The target is small ribosomal subunit protein bS6 from Verrucomicrobiota.

Target sequence: MKHYESTFILDIQGKEDGVDAAIADIKSTIEALGGKVSGTQRMDRRKFERQAGKLDHGYYLGVSFQLAPTKLGELKAKFQFDERVYRQYHLAKESKPAPTAA

Starting nanobody, numbered sequentially along the chain: QVQLVESGGGSVQAGGSLRLSCAASGTTLSDYAMGWFRQAPGKEREGVAALISGIGLPYYADSVKGRFTVSLDNAKNTVYLQMNSLKPEDTALYYCAAGRMEVGEVFDPSEYDYWGQGTQVTVSA

A model of the two together, with the target as the first chain:
């Protein structure tokens, strides 16, 4: 089990109700993969640094959870074709030392 | 192909400021995660700041949070690291790196495909 803080960027076109449904689906998916959600954070709409087609804003949603690293691919795949999810990032902030060359 | 060139390093006294630049050629930086790493002599390389450039999502190491700011200038295809309130322990060789990252650790050097040669920052007490 490893701790992740993922960011989902949602295309909800002003329909805030869709955020609650997306949160529920994300939690259910993580739990179905054997993970545990420890928190969610709504970061509201933010402008993209670069437009993506017609979309220049997205609703940023942070999710804190534990999951086996081998299950992250399945989590990503679940939402890859979800029209509500413009992008998803499953990232940890822990740094690892690079091997020192002799 | 993809080349990253850091600049803006130098010597300053503690409490001073520097701005590092990382200019890219051969690609568009807004398609990448950009990372700033540093390594002092005899120390492990460590992540300092990262930016998921296309969406403006920054990450900072706890040791620099509130003092350093990462940003992107799309028109110049350049990422910056603004370093304020510098301390002697910030002395290191600073590297710019770029990688395509959707899953992984933002401060793991193995997640980054392209690296610059580094620019030296020296902070005197």
């Amino acid at each position: 089990m490893k701790h992740y803080e993922s960011t989902f960027i949602l295309d909800i076109q002003g329909k805030e109700d869709g955020v609650d449904a997306a949160i529920a689906d994300i939690k259910s998916t993580i739990e179905a993969l054997g993970g545990k959600v420890s928190g969610t954070q709504r970061m509201d709409r933010r402008k993209f640094e670069r437009q993506a087609g017609k979309l220049d804003h997205g609703y940023y949603l942070g999710v804190s959870f534990q999951l086996a690293p081998t299950k992250l691919g399945e989590l990503k795949a679940k939402f890859q074709f979800d029209e509500r999810v413009y992008r998803q990032y499953h990232l940890a902030k822990e740094s690892k030392p690079a091997p020192t060359a002799a | 192909q993809v080349q990253l060139v850091e600049s803006g390093g130098g010597s300053v006294q503690a409490g001073g400021s520097l701005r590092l630049s990382c200019a890219a050629s051969g690609t568009t930086l807004s398609d990448y995660a950009m990372g700033w790493f540093r390594q002092a002599p005899g120390k492990e390389r460590e992540g300092v700041a990262a930016l998921i450039s296309g969406i403006g999502l920054p990450y900072y190491a706890d040791s620099v949070k509130g003092r350093f700011t990462v940003s992107l200038d799309n028109a110049k295809n350049t990422v910056y690291l603004q370093m304020n309130s510098l301390k002697p322990e910030d002395t290191a060789l600073y590297y710019c790196a770029a990688g395509r990252m959707e899953v992984g650790e933002v401060f793991d050097p193995s997640e980054y495909d392209y690296w610059g040669q580094g620019t030296q920052v020296t902070v005197s007490a």

All structures and binding outcomes here are computed predictions, and none has been checked by experiment.

What does Glu102Asn do in CDR3 of the starting nanobody, which has no reliable pose from which to read contacts? It is predicted to strengthen binding greatly. Asn102 hydrogen-bonds to and rests against the target's Arg87, while its backbone pairs with Gln88. The shorter side chain may let the loop settle along this target strand. This design becomes the template, the best so far, on which the next step builds.

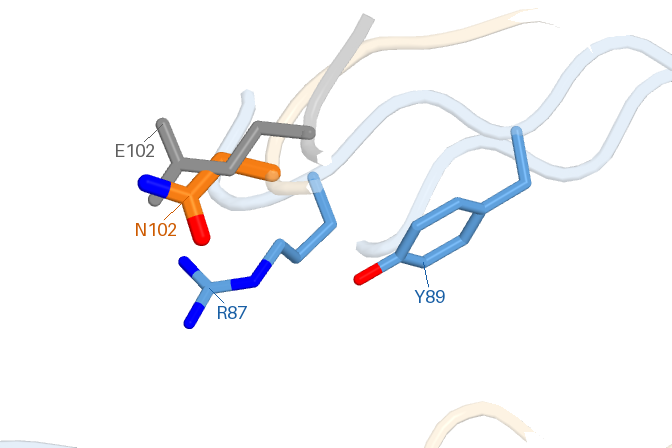
Glu102Asn near target Arg87 and Tyr89, with the old binder laid onto the new pose, the old side chain gray, the new one orange and target residues blue. In every panel, a dashed line is a polar contact in that particular model; the text goes by what most predictions agree on, which may be fewer bonds.

How does Ser30Tyr+Asn102Leu+Glu105Phe fare, when Ser30 in CDR1 hydrogen-bonds to the target's Arg50, Asn102 holds its Arg87 and Glu105 in CDR3 touches its Leu72? The combination is predicted to bind far more weakly. No dependable pose remains, and the loss cannot be assigned to any one mutation.

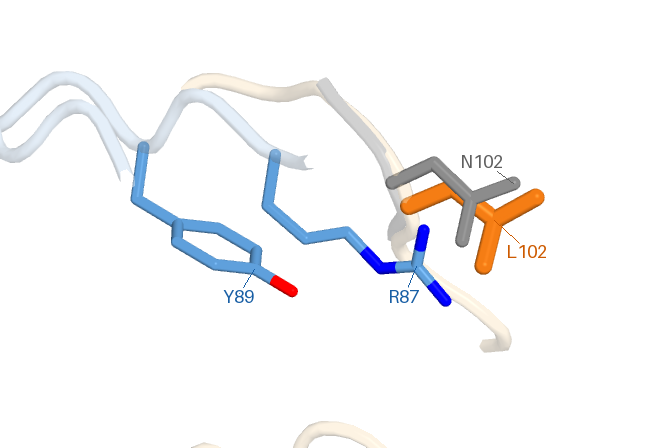
Asn102Leu beside target Arg87 and Tyr89.

Leu57 in CDR2 lies against the target's Thr7, Tyr60 and Tyr89. What happens when it changes along with the same two CDR3 residues, in Leu57Thr+Asn102Tyr+Glu105His? This is expected to hurt badly, and the nanobody has no convincing placement. Disturbing both loops may remove too much support at once.

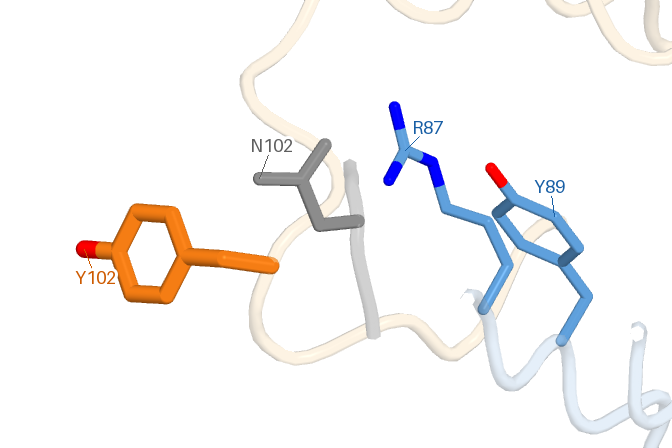
Asn102Tyr near target Arg87 and Tyr89, with the variant laid onto the earlier design's pose.

Val103 in CDR3 touches the target's Lys76, Gln80 and Gln88, so what follows from Val103Thr? Predicted binding is about the same, and the template stays. Thr103 loses Gln80 but hydrogen-bonds to the Gln88 backbone. The binder's Asp31 gains a salt bridge to target Arg50, while Asn102 loses its backbone bond, so gains and losses may cancel.

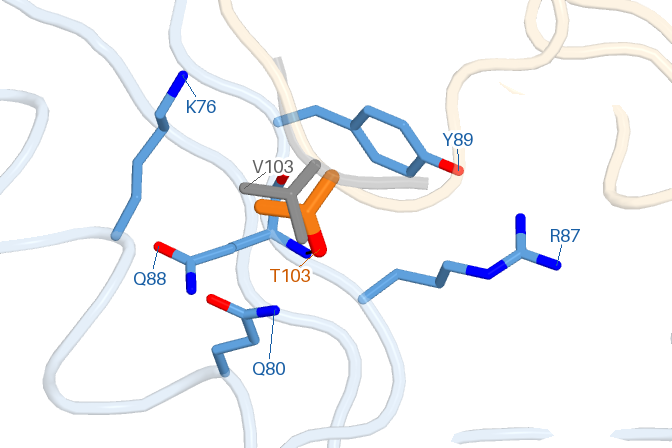
Val103Thr among target Lys76, Gln80, Arg87, Gln88 and Tyr89.

What about Leu57Ser alone, at the residue covering the target's Thr7, Tyr60 and Tyr89? It is predicted to weaken binding. Ser57 makes no lasting contact, and the binder's Ile55 and Tyr59 lose their packing on target Phe48 and Tyr89, respectively. Leucine's nonpolar bulk probably seats this part of CDR2 on the aromatic patch.

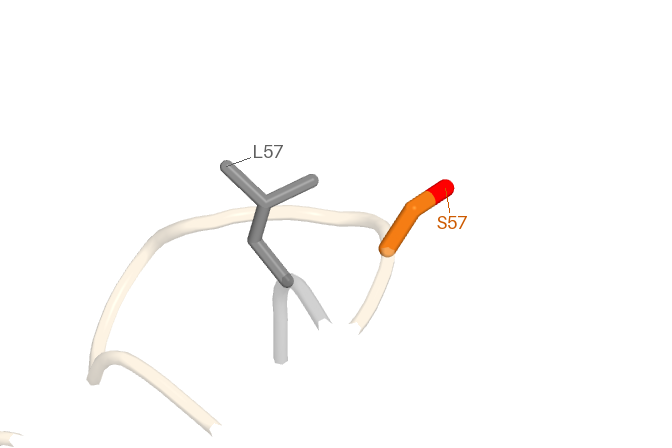
Leu57Ser, with the old binder laid onto the new pose and no target residue near enough to draw.

Val106 in CDR3 leans on the target's Tyr89 and pairs its backbone with His90. How does Val106Ala compare? A much weaker interaction is predicted, with no trustworthy pose. Alanine can make the same backbone bonds, which suggests that valine's branched side chain matters, through packing or its preference for an extended backbone.

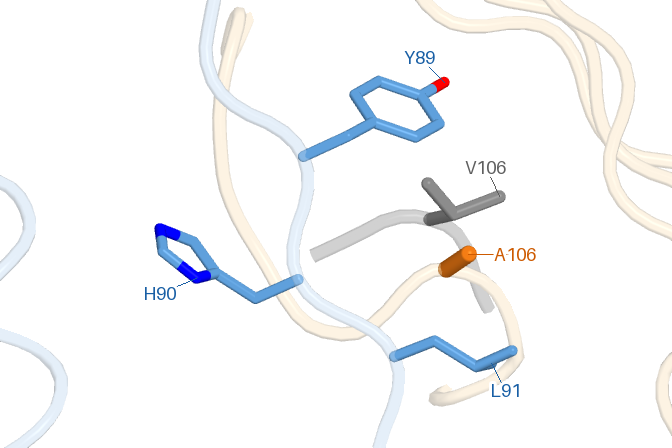
Val106Ala beside target Tyr89, His90 and Leu91.

What is the effect of Asn102Phe, replacing the side chain that hydrogen-bonds to the target's Arg87? It is expected to hurt severely, and the pose becomes uncertain. A rigid aromatic ring may fit poorly here, though no contacts are available to confirm that.

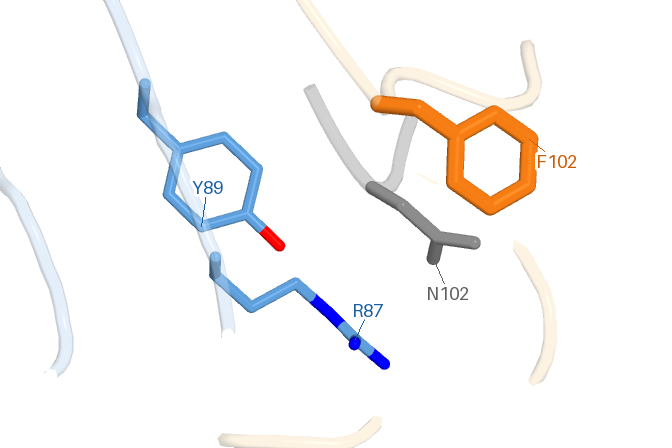
Asn102Phe near target Arg87 and Tyr89, with the variant laid onto the earlier design's pose.

And Asn102Asp, at that same contact with the target's Arg87 and Gln88? Expected binding hardly changes, so Asn102 stays. Aspartate keeps the packing and backbone bond and forms a salt bridge with Arg87. Its similar shape appears to count for more than its charge.

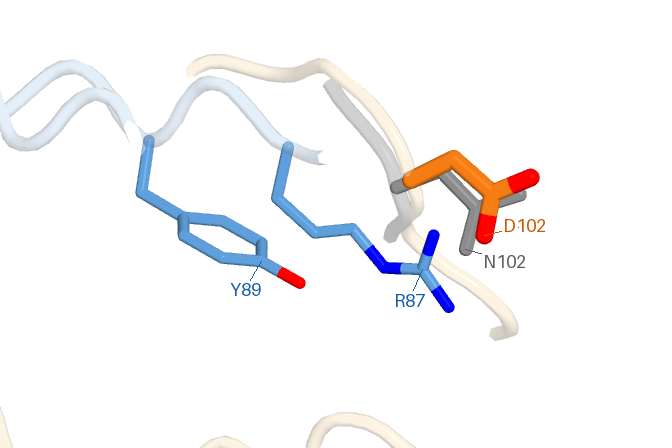
Asn102Asp beside target Arg87 and Tyr89.

Gly54 in CDR2 makes backbone hydrogen bonds with the target's Glu49 and Arg50. What does Gly54Asp bring? The design is predicted to bind much more tightly and becomes the template. Asp54 retains those bonds, touches target Ala52 and forms a salt bridge with Arg87. Both CDR2 and CDR3 now hold that arginine, which probably steadies the interface.

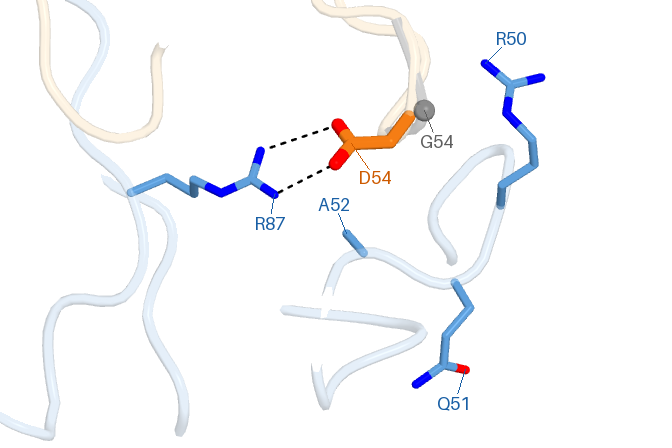
Gly54Asp among target Arg50, Gln51, Ala52 and Arg87.

Where does Asp54Ser leave the design, given aspartate's contacts with the target's Ala52 and Arg87? It is predicted to weaken binding sharply. Ser54 keeps only the backbone bonds, and neighboring Ile55 loses its backbone bond to target Glu49 and its packing on Tyr89. A small hydroxyl seems unable to stand in for the carboxylate.

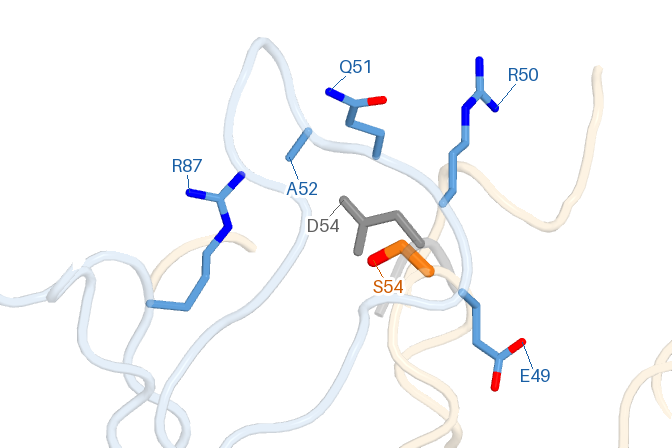
Asp54Ser among target Glu49, Arg50, Gln51, Ala52 and Arg87.

Ile55 touches the target's Phe48 and Tyr89 and bonds to its Glu49 backbone, Tyr59 hydrogen-bonds to its Thr7 and touches Tyr89 and Leu91, and Val103 meets its Lys76 and Gln88. What comes of Ile55Leu+Tyr59Phe+Val103His? The set is expected to help, and it becomes the template. Leu55 gives up the backbone bond but adds target Ile9 and Arg87 to its packing, while Phe59 keeps only Tyr89. His103 hydrogen-bonds to target Gln88 and, leaving Lys76, reaches Gln80, Val85 and Arg87. Broader packing may explain the gain, but no single mutation can be credited.

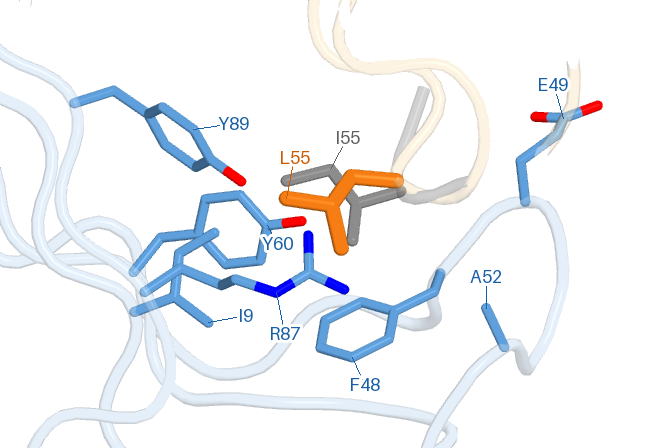
Ile55Leu among target Ile9, Phe48, Glu49, Ala52, Tyr60, Arg87 and Tyr89.

How does Asp54Met play out at the salt bridge to the target's Arg87? Weaker binding is predicted. Met54 keeps the backbone bonds and lies against target Arg50 and Ala52, but the bridge disappears, as does Leu55's contact with Arg87. Nonpolar contact apparently does not repay the lost charge pair.

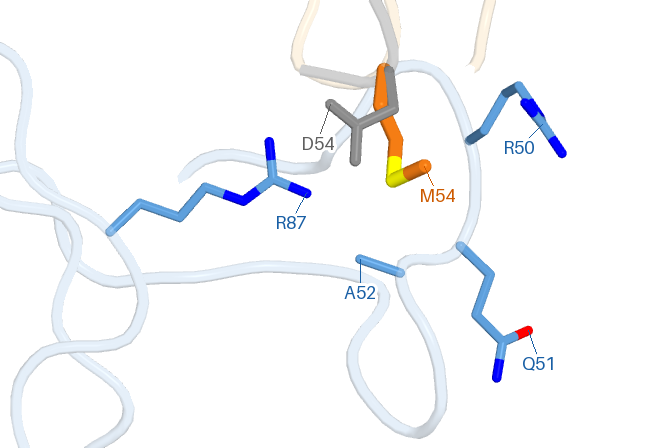
Asp54Met among target Arg50, Gln51, Ala52 and Arg87.

Gly56 in CDR2 grazes the target's Glu49, Asn102 holds its Arg87, and Gly104 in CDR3 pairs with the backbone of its Gln88 and His90. What does Gly56Asp+Asn102Ser+Gly104Arg do? It is predicted to bind far more weakly. Asp56 puts a negative charge near Glu49, and Ser102 only brushes Arg87 and Tyr89. Arg104 keeps its backbone bonds and meets target Tyr89, which the binder's Met101 no longer touches. Repulsion and a looser hold on Arg87 are plausible causes that this step cannot separate.

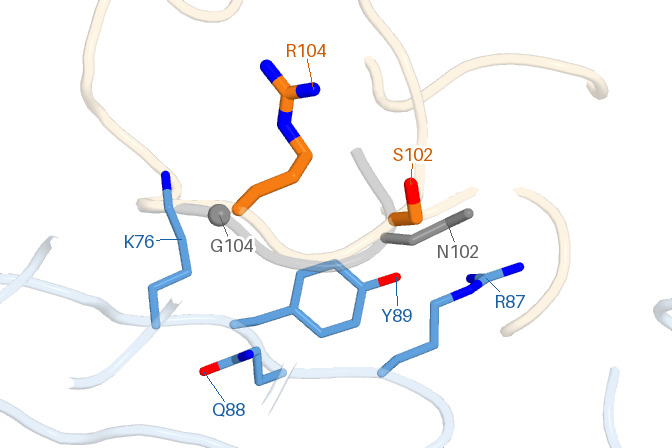
Gly104Arg and Asn102Ser near target Lys76, Arg87, Gln88 and Tyr89.

With Asp54 still contacting the target's Ala52 and Arg87, what does the reversion Asp54Gly do on this template? It is expected to hurt. The backbone bonds survive, but both side-chain contacts go, and Leu55 and His103 lose target Arg87 and Val85, respectively. Phe59 gains target Thr7, apparently too little to compensate. As with serine and methionine, the missing salt bridge is the likely cause.

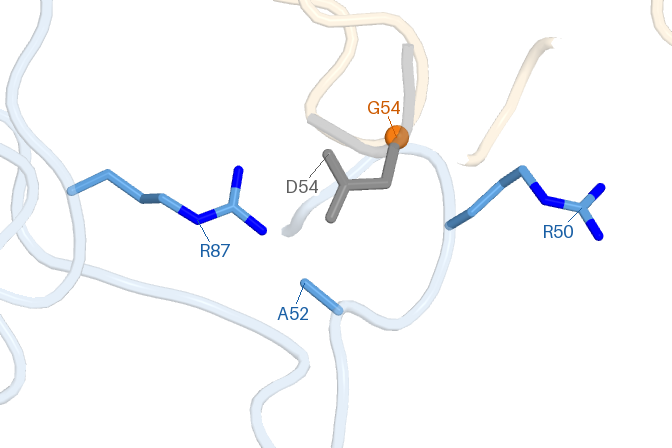
Asp54Gly near target Arg50, Ala52 and Arg87.

What of Asn102Leu by itself, where asparagine hydrogen-bonds to the target's Arg87 and pairs with its Gln88? Predicted binding is essentially unchanged, and the template stands. Leu102 keeps the packing and backbone bond, and Asp54 gains contact with target Arg50. The side-chain hydrogen bond therefore seems dispensable here, perhaps because Asp54 now secures Arg87. The earlier combination containing Leu102 had other mutations and lacked that support.

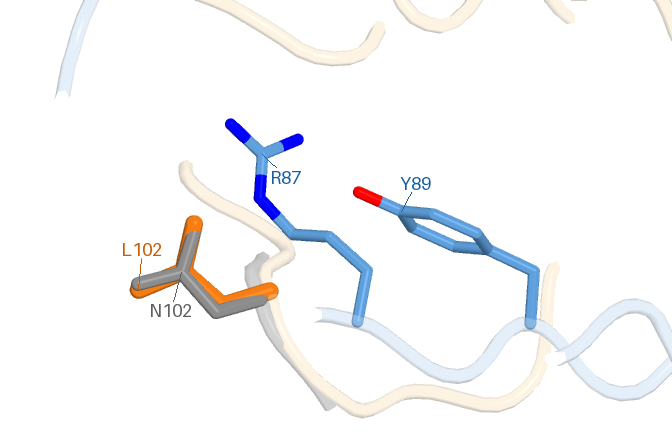
Asn102Leu next to target Arg87 and Tyr89.

Glu105 rests on the target's Leu72, so how does Glu105Gln compare? It makes no appreciable difference to expected binding and is not carried forward. Gln105 touches the same leucine, suggesting that this contact does not need a charge.

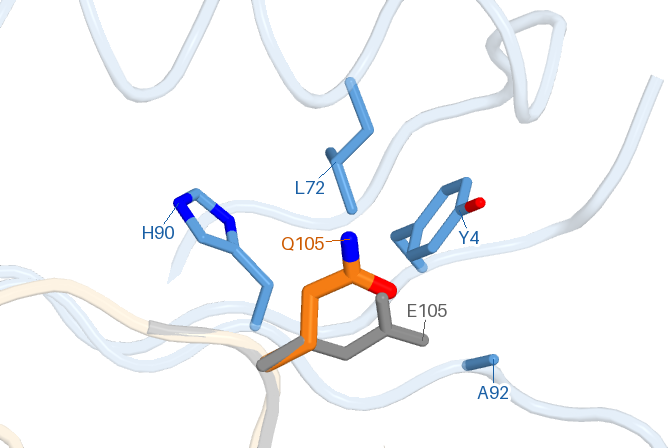
Glu105Gln among target Tyr4, Leu72, His90 and Ala92.

Asp31 in CDR1 skims the target's Arg50 and Ala52, Gly104 pairs with its Gln88 and His90, and Glu105 touches its Leu72. What results from Asp31Ser+Gly104Thr+Glu105Tyr? The combination is predicted to weaken binding greatly. Ser31 stays marginal, Tyr105 adds target Lys76 and His90, and Thr104 touches Lys76 and Gln88 but loses the backbone bond to Gln88. Asn102 and Leu55 also lose contacts with target Arg87, and Met101 with Tyr89. Added bulk may shift CDR3 along the strand, though no mutation is isolated.

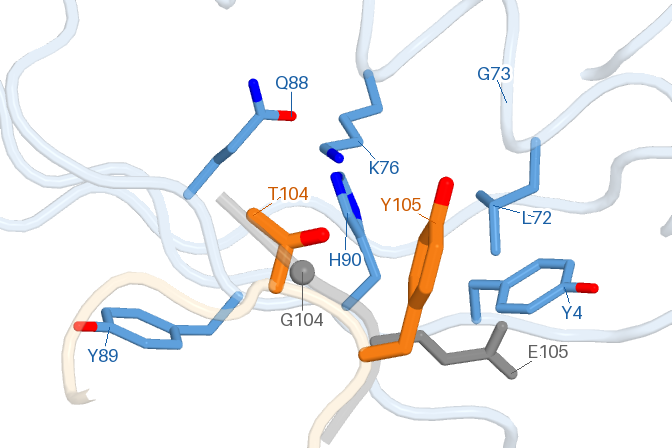
Gly104Thr and Glu105Tyr among target Tyr4, Leu72, Gly73, Lys76, Gln88, Tyr89 and His90.

The best design overall carries Gly54Asp+Ile55Leu+Tyr59Phe+Glu102Asn+Val103His. It has a confidently modelled interface and is predicted to bind far more tightly than the start.

Final sequence: QVQLVESGGGSVQAGGSLRLSCAASGTTLSDYAMGWFRQAPGKEREGVAALISDLGLPFYADSVKGRFTVSLDNAKNTVYLQMNSLKPEDTALYYCAAGRMNHGEVFDPSEYDYWGQGTQVTVSA

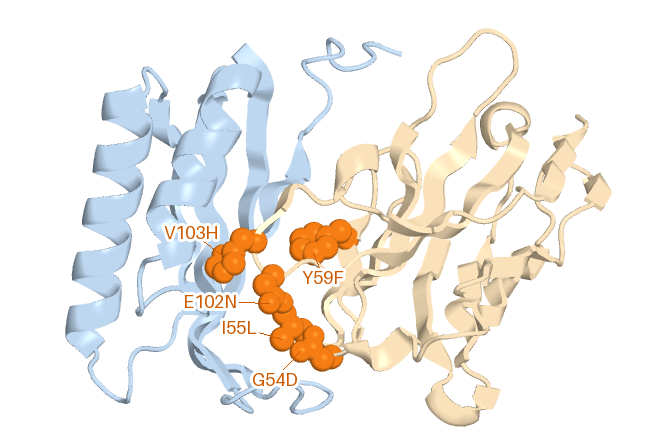
The final complex, with the target pale blue, the binder pale orange and side chains that differ from the start as orange spheres.

The predictions favor a binder whose CDR3 backbone pairs with the target's Gln88 and His90 while both CDR2 and CDR3 hold its Arg87. In the binder, that means aspartate at 54 for the salt bridge, valine at 106 against target Tyr89, and leucine at 57 on the aromatic patch. Leu55, Phe59 and His103 are favored as a set. Position 102 suits asparagine or aspartate and tolerates leucine on the later template, while 105 accepts glutamate or glutamine.

The predictions argue against shrinking binder residues 57 or 106, removing the charge at 54, or placing phenylalanine or the original glutamate at 102. On weaker evidence, since these changes come only in combinations, they also discourage an acid at 56 near the target's Glu49, replacing Gly104, and an aromatic ring at 105.